# A minibinder against thioredoxin

The target was thioredoxin from an unclassified member of the Acidobacteriota.

Target sequence: MLELFDKTFDDTVSKTKGLILIDCYSEDCPPCQALEPILDKLKMEFSGRVTFFKLNVLKNPDMMGRFSLFSVPTLLFIYQGKPIAEIIGAFPEKTIHLKMQSLLEGIPEFQVD

Starting binder sequence: QSLREEIEEKLEEVEEAMKKDPGNPNYIVMYQFLKYLLKKLDEEGEDDVDEETKRRIRRAMRKMRRMIKYYEELANNQ

Modelled complex:
């Protein structure tokens, strides 16, 4: 899972198509650590539709301020360069999976006709 | 009350919560977020911050208050 930084955020996001999920975390965060295996599994399941990144909130103050990241973990969802949803806190895989499916259904590229 | 004064009051609230629960990473993140906001106000001037940004900041601080209350209830267990 690729790491984002203040200086690389816009360039990386602008080159990424589809839905983006950013795992906003900090060090010494047990709920953040518990989320990692869940996100690894979801990354494999949603490959090709959702691109996963990580962002260390405390090491990236510009992104912290821009997206109002005052709590960890926070899952930030971005489409076409804009934040469209977030999940604040650690949740079960099923909750995150349902949110991802719901967001994809609202994106024309992934709608089934 | 000015946006700076609101942020400073929230920072005091977070600092007090952090003293009672120093291992909670959310207080550390909240603290750093509020310090970032104060630094930006010093650099850009409060009068130059647009109203949409002020509304987002105030909304974030309201969520922080609710989260602090929740974490304090968990820690107390009475």
């Amino acid at each position: 899972m690729l790491e984002l930084f203040d200086k690389t955020f816009d360039d990386t996001v602008s080159k990424t198509k589809g839905l983006i999920l950013i795992d906003c975390y900090s060090e010494d965060c047990p709920p953040c650590q518990a989320l990692e295996p869940i996100l690894d599994k979801l990354k494999m399941e949603f490959s090709g539709r959702v691109t996963f990144f990580k962002l260390n909130v405390l090491k990236n103050p510009d992104m912290m301020g821009r997206f109002s990241l005052f709590s960890v973990p926070t899952l930030l969802f971005i489409y076409q360069g804009k934040p469209i949803a977030e999940i604040i806190g650690a949740f079960p895989e099923k909750t995150i999976h349902l949110k991802m499916q719901s967001l994809l259904e609202g994106i024309p590229e992934f709608q089934v006709d | 009350q000015s946006l700076r004064e609101e942020i400073e009051e929230k920072l005091e609230e977070v600092e007090e919560a952090m003293k009672k629960d120093p291992g909670n990473p959310n207080y550390i993140v909240m603290y750093q977020f509020l310090k970032y906001l104060l630094k930006k106000l010093d650099e850009e001037g409060e009068d130059d911050v647009d109203e949409e940004t002020k509304r987002r900041i105030r909304r974030a601080m309201r969520k922080m208050r609710r989260m602090i209350k929740y974490y304090e209830e968990l820690a107390n267990n009475q």

All structures and binding outcomes described here were predicted by computation, and none was measured.

## Helix 2 and the target's Phe70–Val72 loop

The first candidate, N26L, ranked worse than the starting design, which served as the baseline. Asn26, in the binder's helix 2, had formed hydrogen bonds with the target's Ser71 and the backbone of Val72. Leucine only brushed the target's Phe70 and Ser71. Its hydrocarbon side chain cannot hydrogen-bond, so it probably left the loop's polar groups without a partner.

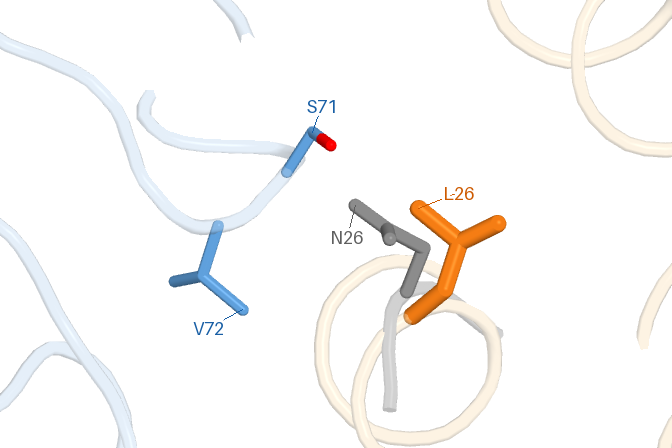
The N26L substitution beside the target's Ser71 and Val72, with the old side chain in gray, the new one in orange and target residues in blue. The close-ups each come from a single predicted structure, whose polar contacts are dashed; the text follows the consensus of the predictions, so the two can differ.

With I28T, predicted binding was essentially unchanged, and the baseline stayed. Isoleucine and threonine alike made only glancing contact with the target's Leu58. This helix 2 position appeared peripheral enough to accept a smaller, more polar side chain.

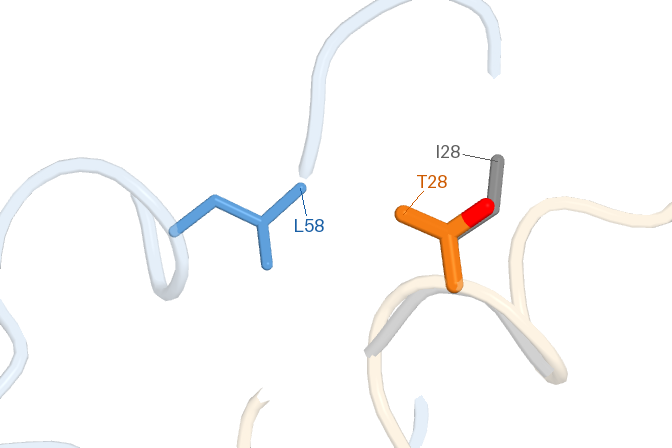
The I28T substitution with the target's Leu58.

M30L was computed to be unfavorable. The binder's Met30 had just grazed the target's Phe70, whereas leucine packed against it, and the binder's Asn26 also gained packing on the target's Val72. These closer contacts did not explain the loss, and methionine was retained.

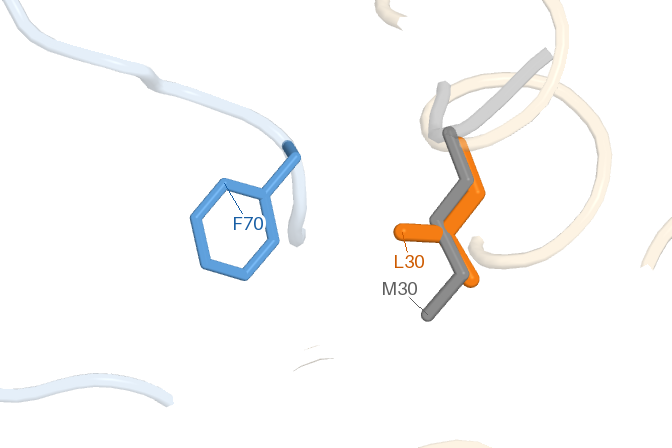
The M30L substitution with the target's Phe70.

The pair M30L/M64R also scored below the baseline. This time Leu30 made only the marginal contact with the target's Phe70 that methionine had. In helix 3, the binder's Met64 had rested against the same ring, but arginine hardly reached it. Trading nonpolar packing for a charged group may have been costly, although M30L had been unfavorable alone and arginine's share could not be separated.

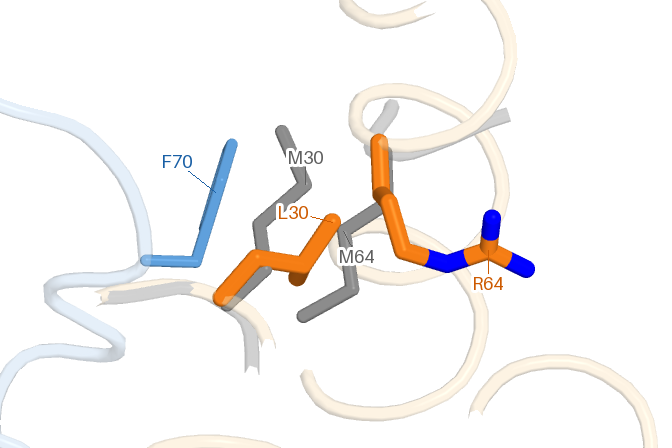
The M64R and M30L substitutions with the target's Phe70.

Predicted affinity fell with N26M. Methionine lost the hydrogen bonds of the binder's Asn26 and lay only loosely against the target's Phe70, Ser71 and Val72. Elsewhere, the binder's Met30 gained a backbone-to-backbone hydrogen bond with the target's Phe70, and its Met67 packed on the target's Ile88, but these gains evidently did not compensate. Together with leucine, methionine suggested that position 26 needed a polar side chain.

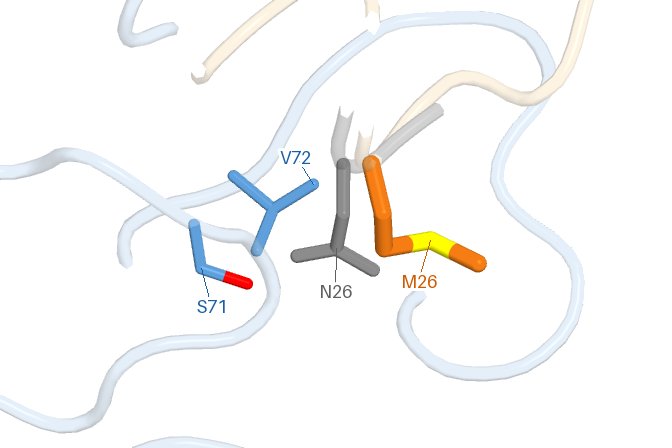
The N26M substitution with the target's Ser71 and Val72.

## Helices 2 and 3 around the target's Met64 and Phe70

K63L improved predicted binding and became the baseline. Lys63, in the binder's helix 3, had packed on the target's Phe70 and formed a salt bridge with its Glu86. Leucine gave up the salt bridge and kept the packing. Helix 2 also made new contacts, with the binder's Asn26, Ile28 and Gln32 settling against the target's Val72, Leu58 and Met64, respectively. Exposed salt bridges often contribute little because water competes for both charges, and a fully nonpolar neighbor probably suited the aromatic ring better.

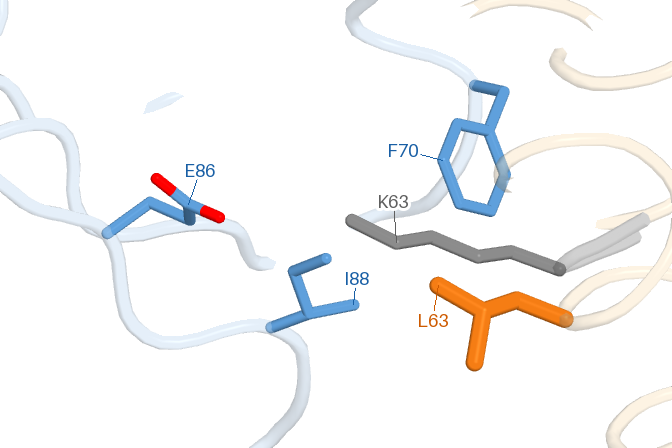
The K63L substitution with the target's Phe70, Glu86 and Ile88.

F33S/L63F ranked far worse and was set aside. In the baseline, the binder's Phe33 had lain against the target's Met64, Ser68 and Phe70, while its Leu63 met Phe70. The candidate could not be placed on the target with confidence, so its contacts were unknown. Serine may have emptied a hydrophobic site, or the new ring at position 63 may have crowded the interface, but the pair did not distinguish these possibilities.

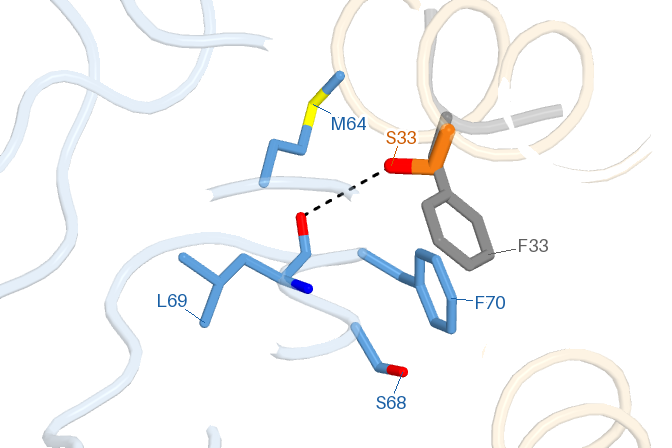
The F33S substitution with the target's Met64, Ser68, Leu69 and Phe70.

R56K ranked about level with the baseline and was not adopted. Arg56, in the binder's helix 3, had hydrogen-bonded to the target's Ser68, whereas lysine kept the positive charge but found no lasting contact. That hydrogen bond therefore seemed dispensable.

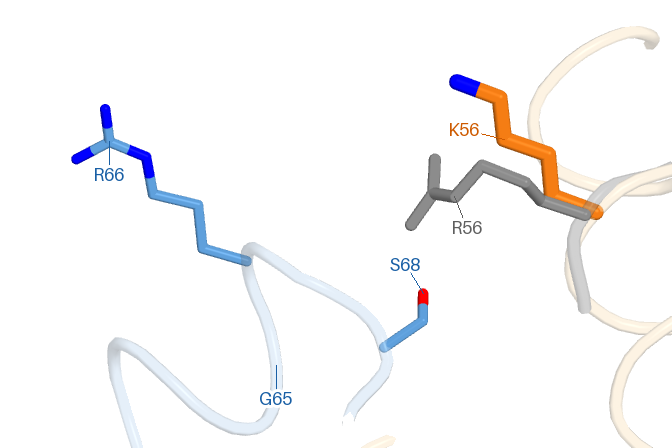
The R56K substitution with the target's Gly65, Arg66 and Ser68.

Predicted binding was reduced by Y36M. Tyr36, in the binder's helix 2, had covered Met64 and Gly65 of a target helix, and methionine kept only the contact with Gly65. Because glycine has no side chain, it leaves a flat stretch of helix exposed. A broad ring probably covered this surface and the adjacent methionine better than a narrow, flexible chain could.

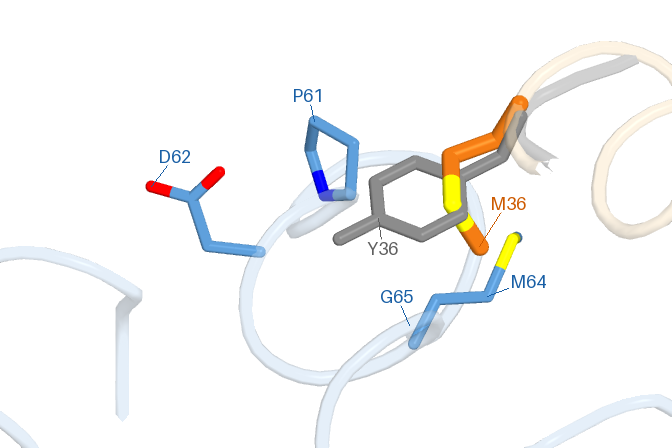
The Y36M substitution with the target's Pro61, Asp62, Met64 and Gly65.

Q32A/A60S scored above the baseline, and both substitutions were carried forward. The binder's Gln32 had packed on the target's Leu58 and Met64, which alanine touched only lightly. In helix 3, Ser60 met the target's Phe70 as alanine had. The binder's Asn26 and Ile28 also lost their packing on the target's Val72 and Leu58, so the contacts offered no clear reason for the gain. Alanine favors helices and may have removed an awkward polar group from a nonpolar patch, but neither substitution was tried alone.

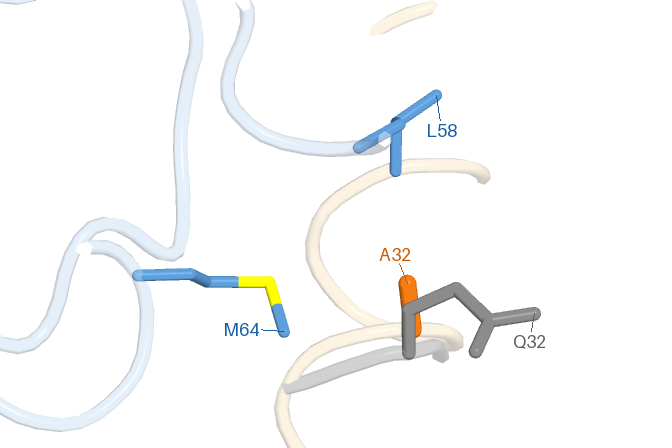
The Q32A substitution with the target's Leu58 and Met64.

## The rim and center of the contact surface

Y70K left predicted affinity about the same, and the baseline was kept. Neither tyrosine nor lysine at this position in the binder's helix 3 had a persistent contact with the target. That probably explained why so large a change in chemistry mattered so little.

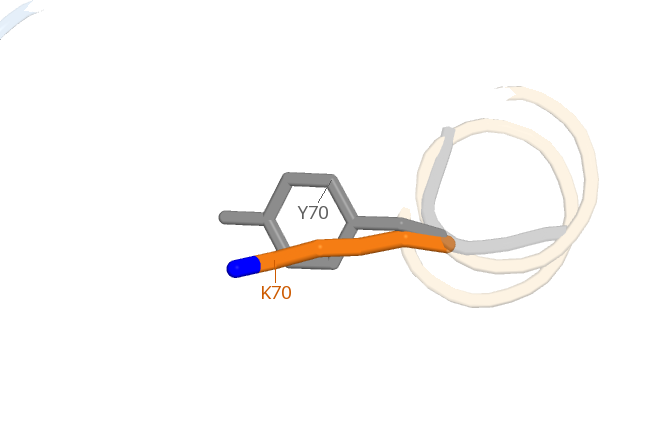
The Y70K substitution, with no target residue close enough to be drawn.

With V29A/R56Y, predicted affinity fell sharply. The binder's Val29, in helix 2, had nestled among the target's Leu58, Phe70, Ser71 and Val72, but alanine reached only Phe70. Tyr56 packed on the target's Ser68 in place of arginine's hydrogen bond, and the binder shifted on the target. Losing valine's branches plausibly loosened a central anchor, although the tyrosine could also have contributed.

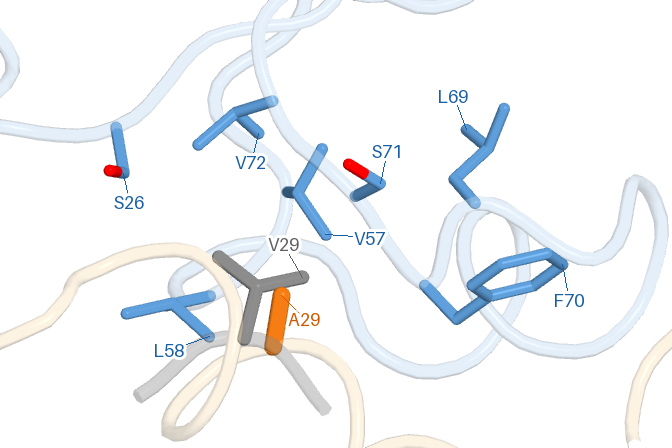
The V29A substitution with the target's Ser26, Val57, Leu58 and Leu69 through Val72.

F33I was computed to be strongly unfavorable. Isoleucine touched the same target residues as the binder's Phe33, namely Met64, Ser68 and Phe70, so the identity of its partners did not explain the loss. A smaller, β-branched side chain probably could not reproduce the flat fit of the ring. Hydrophobicity alone appeared insufficient here.

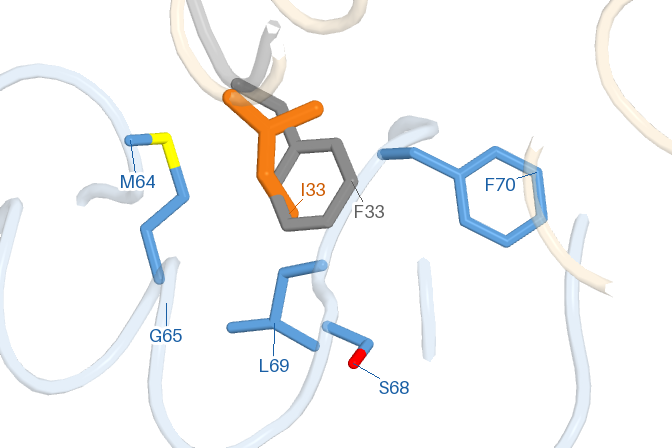
The F33I substitution with the target's Met64, Gly65, Ser68, Leu69 and Phe70.

## Helix 3 and the target's loop from Ser68 to Val72

The candidate R56F/L63K scored far below the baseline. The binder's Phe56 lost arginine's hydrogen bond and only skimmed the target's Gly65, Arg66 and Ser68. Lys63 kept the packing on the target's Phe70 and restored the salt bridge to its Glu86. The binder's Val29 and Phe33 gained contact with the target's Val57 and Gly65, respectively. However, the binder's Asn26 lost its hydrogen bond to the target's Ser71, and its Ser60 and Met67 came away from Phe70 and Ser71. Undoing K63L probably accounted for part of the decline, while the effect of R56F was not isolated.

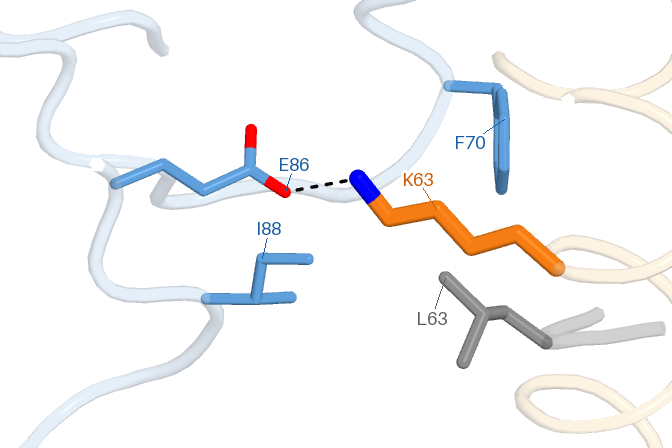
The L63K substitution with the target's Phe70, Glu86 and Ile88.

M64S ranked worse than the baseline. The binder's Met64 had packed on the target's Phe70, and the short, polar serine scarcely touched it. Arginine had similarly lost this contact, which suggested that the position favored a nonpolar side chain long enough to meet the ring.

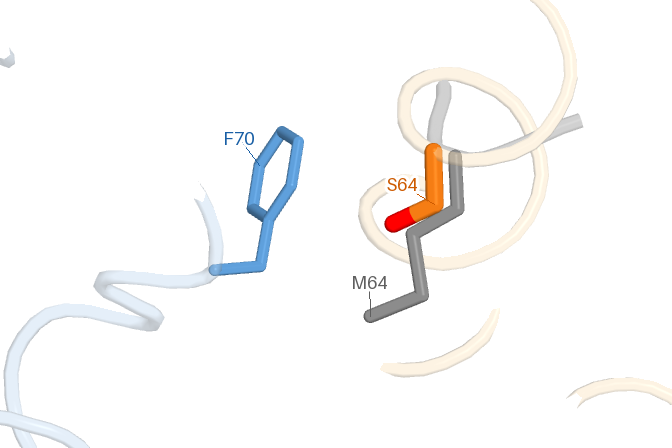
The M64S substitution with the target's Phe70.

Predicted affinity rose with N26D, which became the baseline. The binder's Asp26 preserved asparagine's hydrogen bonds to the target's Ser71 and the backbone of Val72, and added packing on Ser71. Aspartate has nearly the same shape as asparagine, and its charged carboxylate may have been a stronger acceptor for the loop's donors. This reading also fitted the losses with leucine and methionine, which lacked such an acceptor.

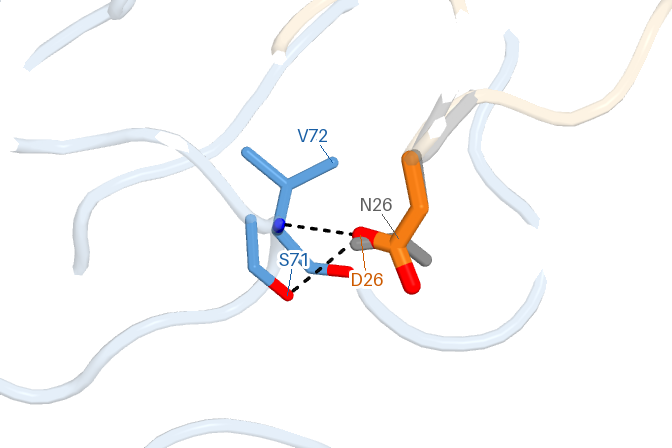
The N26D substitution with the target's Ser71 and Val72.

## The assembled interface

The best design carried N26D/Q32A/A60S/K63L. It ranked far better than the starting design, and its interface was predicted with confidence.

Final binder sequence: QSLREEIEEKLEEVEEAMKKDPGNPDYIVMYAFLKYLLKKLDEEGEDDVDEETKRRIRRSMRLMRRMIKYYEELANNQ

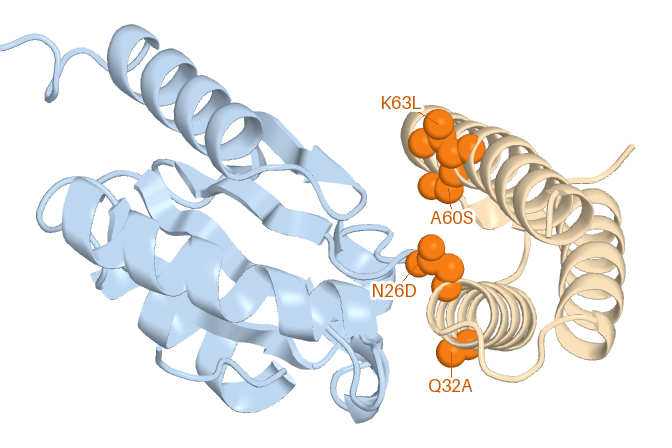
The final complex, with the target in pale blue, the binder in pale orange and the side chains that differ from the start as orange spheres.

The predictions favored a largely nonpolar enclosure for the target's Phe70, formed by the binder's Val29, Met30, Phe33, Ser60, Leu63, Met64 and Met67. Phenylalanine at position 33 was much preferred to isoleucine. Leucine was preferred to lysine at 63, even at the cost of a salt bridge, and in the final model the binder's Arg59 paired with the target's Glu86 instead. Methionine was favored over leucine at 30 and over serine at 64.

Beside this core, the predictions favored a short hydrogen-bond acceptor at binder position 26, with aspartate the best of those tried, facing the target's Ser71 and Val72 backbone. They also favored the ring of the binder's Tyr36 over the target's Pro61, Met64 and Gly65. Ala32 and Ser60 were supported only as a pair, while binder positions 28 and 70 tolerated the changes tried and position 56 accepted lysine.

The computed results argued against hydrophobic side chains at binder position 26, loss of the rings at 33 and 36, and polar replacements at 64. Shrinking Val29 or placing an aromatic residue at 56 or 63 also looked risky, although those substitutions were seen only in pairs.